# Substitutions in a minibinder against glycine cleavage system H protein

The target is glycine cleavage system H protein from Alphaproteobacteria.

Target sequence: MSIVRFNDNHQWVRLDGSEAVVGITDYAQTQLGEIVHVDLPQVGKRVEQAREVAAIESVKVANELLAPLSGEVTGVNTALNDDPAKINGDPMGKGWLFKLRLADAKEFDALLDEEAYKRFVNALGTTNL

Starting binder sequence: SYADYFDEDQLHIVERMGKRLAGIVKYHIKKNGLEKNEKVKELYKYLKEQAEKKVGEEYIKNGVDPKDKEGRQKAVDKLEDEWIKLIEEAAN

Folding the sequences together gives this model.
């Protein structure tokens, strides 16, 4: 049974047993526009939370991604090498970016749940009338 | 060779920016319905193969440090425009 949490950089993390899967949210892919390339980490790389781990290149911007959690990269979505627009079409599914074996479970517990993330995103776009 | 000019981290960025350039051209082809045009397909295959080299040469020519995020992208904006024009010309 998997649990999904989010951060304020618009990344999702799905924890499934010992492995966390990472991607960007629908809000993020909408803001970035059409994604034309991703630079994914190497399997086996150790990363620290908030340090650069990947990059997403879109028609609008080049954007480095920070590691949402500390851990070791255990997998990457090589389908994105040929079709990075999978992120635009299915950001929470086929558009996943990389997998981590978590180093610190407390980091995952501190992430936003779905309702908290929805409130965060709503606050970004709310116009005061 | 552009490869001798840059260190390993710089070369990785040059590769990444070359793939971005090719991806932007591919997006333009798709957006304009040119995917099945045989001249466009042939030209794109060539441009994709040249993208990293052309980005690297552009950075050398203009004295750009690939680690400078704003400068590296600005230096290839003209190249993007030129390549899009080449695609449009091939389509006609």
């Amino acid at each position: 049974m998997s649990i999904v949490r989010f951060n304020d950089n618009h990344q999702w993390v799905r924890l499934d047993g010992s492995e966390a899967v990472v991607g960007i949210t629908d809000y993020a892919q909408t803001q970035l526009g059409e994604i034309v390339h991703v630079d994914l980490p190497q399997v086996g790389k150790r990363v620290e939370q908030a340090r650069e781990v990947a990059a997403i290149e879109s028609v609008k911007v080049a954007n480095e991604l920070l590691a949402p959690l500390s851990g070791e990269v255990t997998g990457v979505n090589t389908a994105l090498n040929d079709d990075p627009a999978k992120i635009n079409g299915d950001p929470m599914g086929k558009g996943w970016l990389f997998k981590l074996r978590l180093a610190d479970a407390k980091e995952f517990d501190a992430l936003l749940d779905e309702e908290a993330y929805k409130r965060f995103v709503n606050a970004l776009g709310t116009t005061n009338l | 060779s552009y490869a001798d000019y840059f260190d390993e981290d710089q070369l990785h960025i040059v590769e990444r920016m070359g793939k971005r350039l090719a991806g932007i051209v591919k997006y333009h082809i798709k957006k304009n319905g040119l995917e099945k045009n045989e001249k466009v397909k042939e030209l794109y295959k060539y441009l994709k193969e040249q993208a990293e080299k052309k980005v690297g040469e552009e950075y050398i020519k203009n004295g750009v440090d690939p680690k400078d995020k704003e400068g590296r992208q600005k230096a290839v904006d003209k190249l993007e425009d030129e390549w899009i024009k080449l695609i449009e010309e091939a389509a006609n």

Every structure and outcome here is a computed prediction, with nothing measured in a laboratory.

1. What does R16S+K30R do to the starting binder? Predicted affinity falls sharply. In the parent sequence, R16 on helix 1 lies against target D39 and A55 and forms salt bridges with target E57 and E64, while K30, on the same helix, only grazes target E34. The candidate has no reliable binding pose. Serine lacks arginine's reach and charge, making R16S the likelier cause, though neither substitution is tested alone.

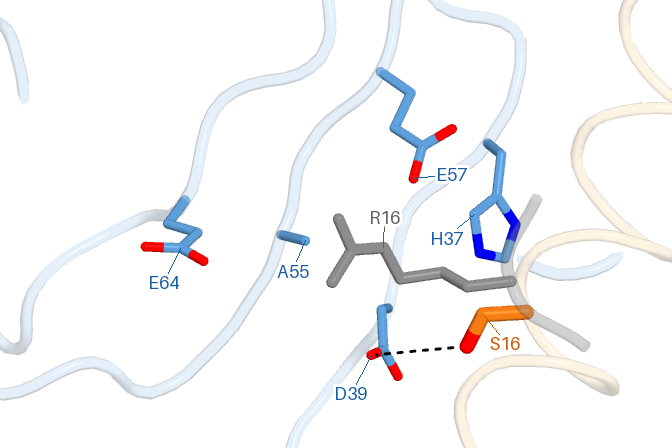
R16S near target D39, E57 and E64, with the old side chain gray, the new one orange and target residues blue. These views use one predicted model apiece and draw its polar contacts as dashes; only those that persist from model to model count as bonds in the text.

2. How does R20Q+R72Q compare? Predicted affinity holds about steady, and the parent sequence stays. On helix 1, Q20 gives up arginine's salt bridge with target E57 but keeps the packing there and the hydrogen bond to the target's S58 backbone. On helix 3, Q72 loses the bridge to target E64. Among other shifts, binder K19 gains a bridge to target D39, which may offset the losses.

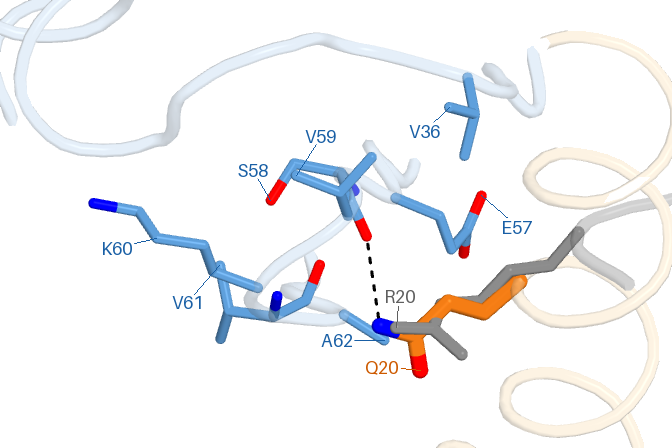
R20Q beside target E57, S58 and A62.

3. What comes of K19W+R72K? There is a large fall in predicted affinity, and the candidate cannot be placed with confidence. In the parent sequence, K19 on helix 1 rests against target H37, and R72 pairs with target E64. Since lysine keeps the charge at 72, the bulky, neutral tryptophan is the more plausible culprit.

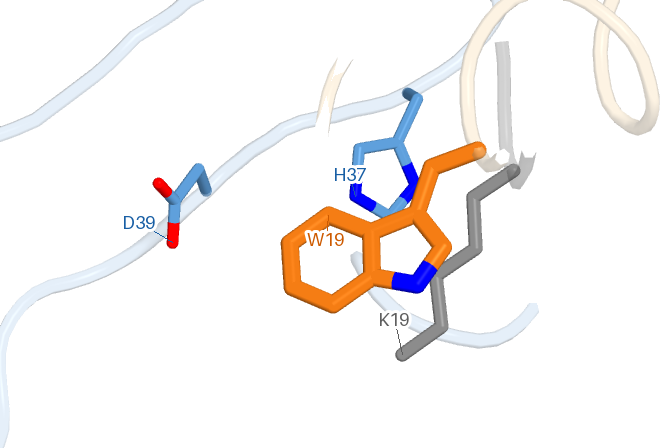
K19W beside target H37 and D39.

4. What about R20Q+K53E? Predicted affinity rises, and this candidate becomes the parent sequence. Binder Q20 again loses the salt bridge but keeps its hydrogen bond to the target's S58 backbone, now lying against target A62 as well as E57. Binder K19 gains a bridge to target D39, and binder H12 switches its hydrogen bond from target D39 to E52. Binder R16 leaves target D39, and binder K69 loses its bridge to target E64. Position 53, on helix 2, makes no lasting target contact either way, so the contacts do not settle which substitution helps.

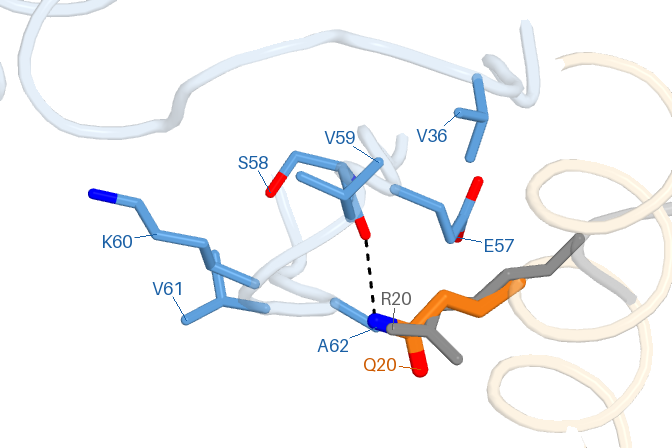
R20Q with target E57, S58, V59 and A62.

5. How does the binder respond to K19R+Q73G? Its predicted affinity falls steeply, leaving no dependable pose. Binder K19 touches target H37 and pairs with D39 in the parent sequence, while Q73 on helix 3 only skims target residues V59 to A62. Arginine's broader tip may fit poorly, or glycine may loosen helix 3.

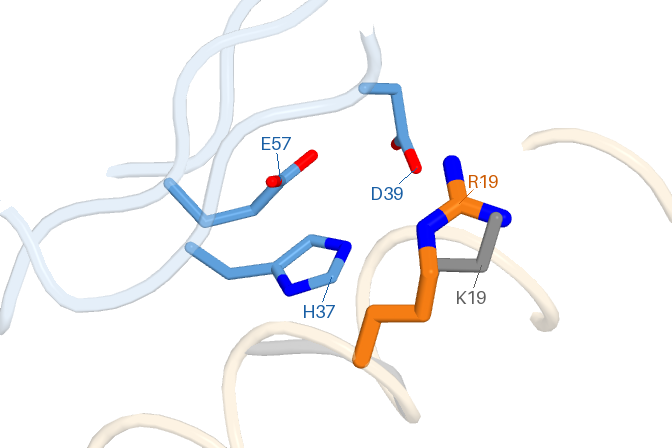
K19R laid onto the parent sequence's pose, near target H37, D39 and E57.

6. Where does Q20L+I24L lead? Predicted affinity falls far, and the binding mode becomes uncertain. Leucine's side chain cannot replace the hydrogen bond from binder Q20 to the target's S58 backbone. One turn along helix 1, I24 nestles against target V59, where leucine's different branching could spoil the fit. Either change might be responsible.

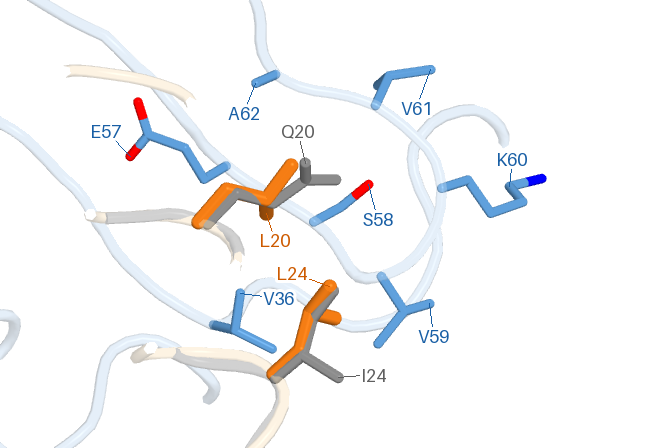
Q20L+I24L laid onto the parent sequence's pose, near target E57, S58 and V59.

7. What is the effect of K19P+Q20H? It brings a large fall in predicted affinity, with no trustworthy pose. Proline removes the lysine that meets target H37 and D39, and it tends to disrupt helices. Histidine may also be too rigid to reach the target's S58 backbone as binder Q20 does.

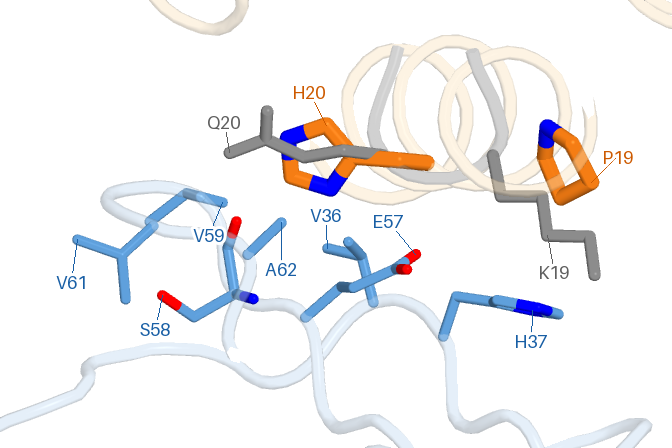
K19P+Q20H beside target H37, E57 and S58.

8. How does R16Y+Q73N fare? Predicted affinity falls heavily, and no clear complex emerges. In the parent sequence, R16 bridges to target E52 and E64 and also touches E57 and A62, whereas Q73 hardly meets the target. Tyrosine offers bulk without charge, which suggests, as serine does, that this acidic patch favors a positive side chain. Q73N may still contribute.

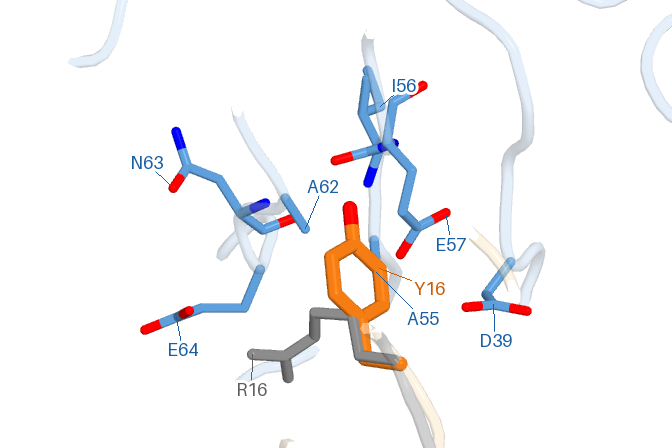
R16Y laid onto the parent sequence's pose, near target E57, A62 and E64.

9. What happens with G23A+K69R? Predicted affinity falls a long way, and the candidate's placement is unreliable. In the parent sequence, G23 on helix 1 only brushes target V36, as K69 on helix 3 does target N63. These faint contacts do not explain the result, although an added methyl group at 23 might crowd the target.

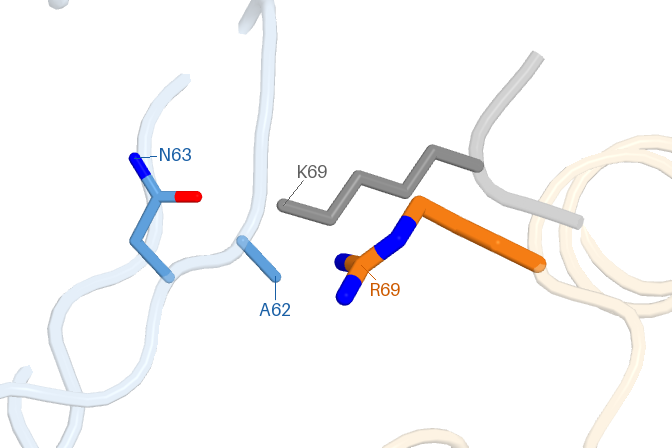
K69R beside target A62 and N63.

10. What does Y27F+Y59F do? Predicted affinity rises sharply, and both substitutions join the parent sequence. Each removes a hydroxyl group from an aromatic ring. On helix 1, F27 keeps tyrosine's packing against target E34 and V59 but not V36. Binder position 59, on helix 2, has no stable target contact before or after. Binder H12 and R16 return from target E52 to D39, binder K69 regains its bridge to target E64, and binder K19 stops packing against D39. The binder may sit better overall, but neither substitution can be credited alone.

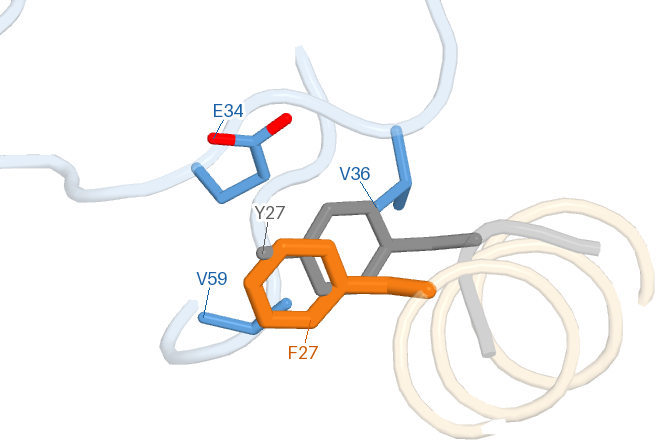
Y27F beside target E34, V36 and V59.

11. How does I24V+R72Y turn out? The fall in predicted affinity is large, and the pose is left in doubt. Valine shortens the side chain that meets target V59. Tyrosine replaces an arginine that now both pairs with target E64 and hydrogen-bonds to the target's A62 backbone. Looser packing, lost charge or the ring's bulk could each matter.

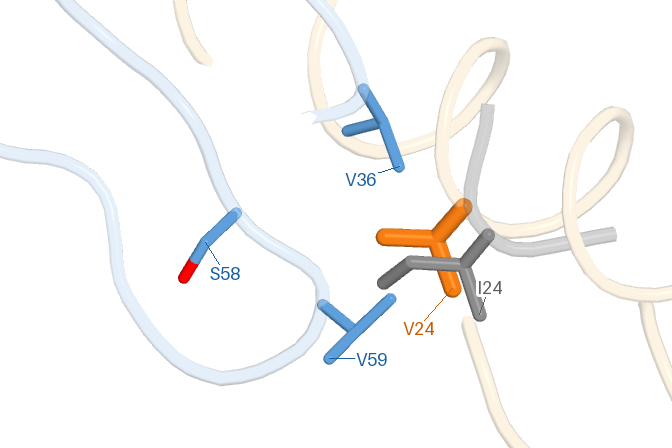
I24V beside target V36, S58 and V59.

12. What follows from Q20L+K69L? Predicted affinity falls steeply, with no convincing pose. In the parent sequence, Q20 hydrogen-bonds to the target's S58 backbone and K69 pairs with target E64. Leucine's side chain can do neither, so it probably suits these polar partners poorly.

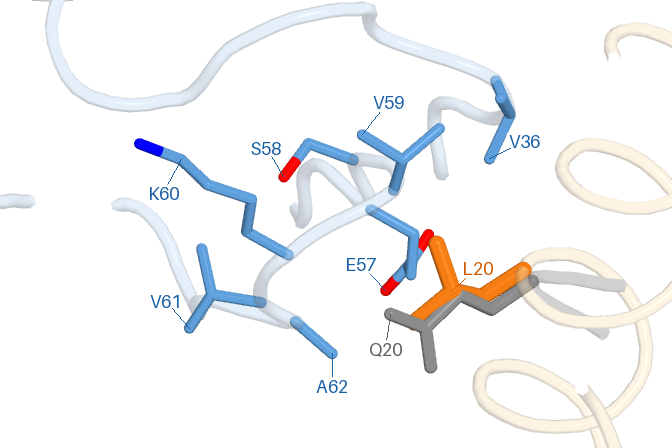
Q20L laid onto the parent sequence's pose, near target E57 and S58.

13. And R16Q+R72H? This candidate's predicted affinity falls far, and its position on the target is unclear. Both binder arginines bridge to target E64 in the parent sequence, and R16 also bridges to target E57. Glutamine is neutral and histidine mostly so, which likely leaves the acidic patch short of charged partners.

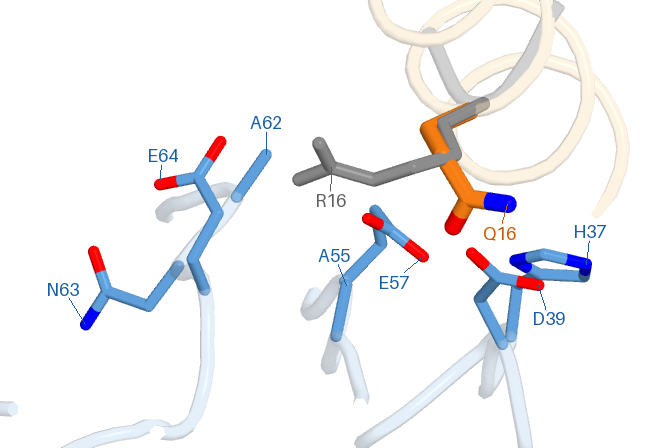
R16Q laid onto the parent sequence's pose, near target D39, E57 and E64.

14. What results from Q20N+R72S? Predicted affinity falls greatly, and no pose is well supported. Asparagine keeps glutamine's amide but is a carbon shorter, perhaps too short to reach the target's S58 backbone. Serine is unlikely to replace arginine's links to target A62 and E64. Still, candidate 2 tolerates losing R72 in an earlier background, so lost charge may not be the whole explanation.

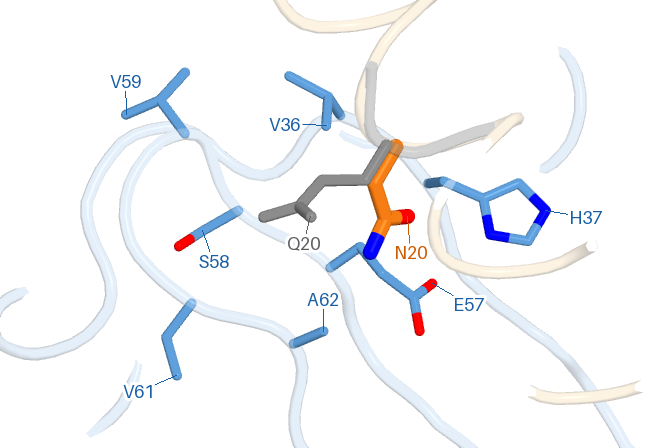
Q20N laid onto the parent sequence's pose, near target E57, S58 and V59.

15. How does I24L+R72H perform? Predicted affinity falls sharply, without a reliable complex. The substitutions reshape the side chain against target V59 and remove the arginine that reaches target A62 and E64. Each also appears in an earlier large fall with another partner, which casts suspicion on both but isolates neither.

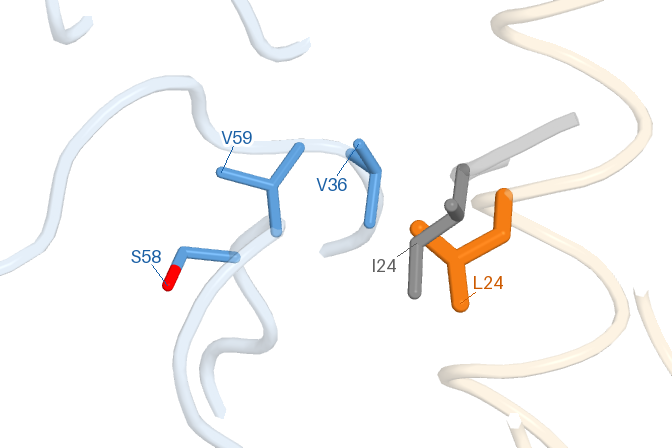
I24L beside target V36, S58 and V59.

16. What does Q20L+K69R bring? Predicted affinity falls heavily, the pose is uncertain, and the parent sequence stays. Arginine keeps the charge that binder K69 offers target E64, while leucine forfeits the hydrogen bond to the target's S58 backbone. Every candidate carrying Q20L fares badly, which points to that bond, although K69R also features in candidate 9.

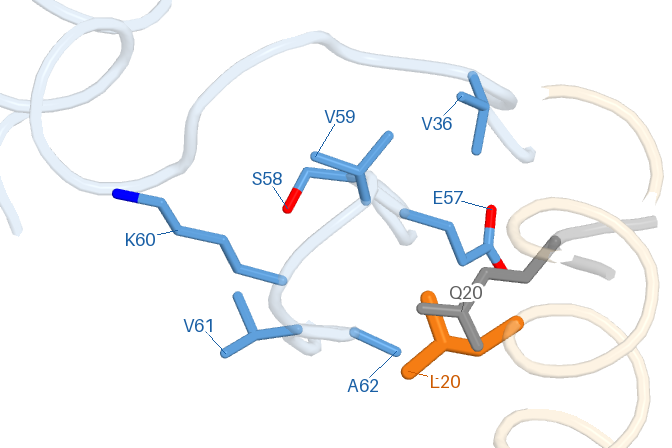
Q20L beside target E57, S58 and A62.

The best design overall is candidate 10, which carries R20Q+Y27F+K53E+Y59F. Its modelled interface is confident, and its predicted affinity is far above that of the start.

Final binder sequence: SYADYFDEDQLHIVERMGKQLAGIVKFHIKKNGLEKNEKVKELYKYLKEQAEEKVGEEFIKNGVDPKDKEGRQKAVDKLEDEWIKLIEEAAN

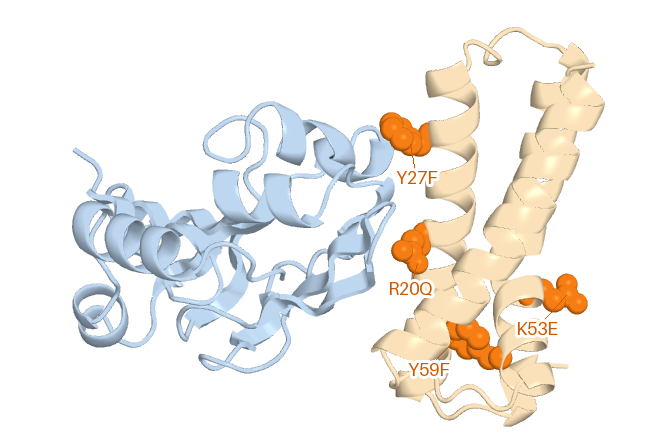
The whole final complex, with the target pale blue, the binder pale orange and side chains that differ from the start as orange spheres.

What does this target want from a binder? The predictions favor a helix that presents positive and polar side chains to the target's acidic strands. Binder R16 pairs with target E57 and E64, and binder K69 and R72 reach E64 from helix 3. Binder H12 hydrogen-bonds to target D39, and binder K19 lies against target H37. Binder position 20 suits a long hydrogen-bond donor, glutamine or arginine, that can reach the target's S58 backbone.

Hydrophobic packing completes the favored interface, with binder M17 against target A62 and binder I24 and F27 against the target's V59 loop. Binder E53 and F59 accompany the gains without steady target contacts, so their roles remain unclear.

The predictions argue against removing the charge at binder position 16, replacing K19, putting leucine, asparagine or histidine at 20, reshaping I24, or making G23A+K69R. They also favor keeping K69 and R72 in the final design. Because the substitutions all come in pairs, each warning about a single position is an inference.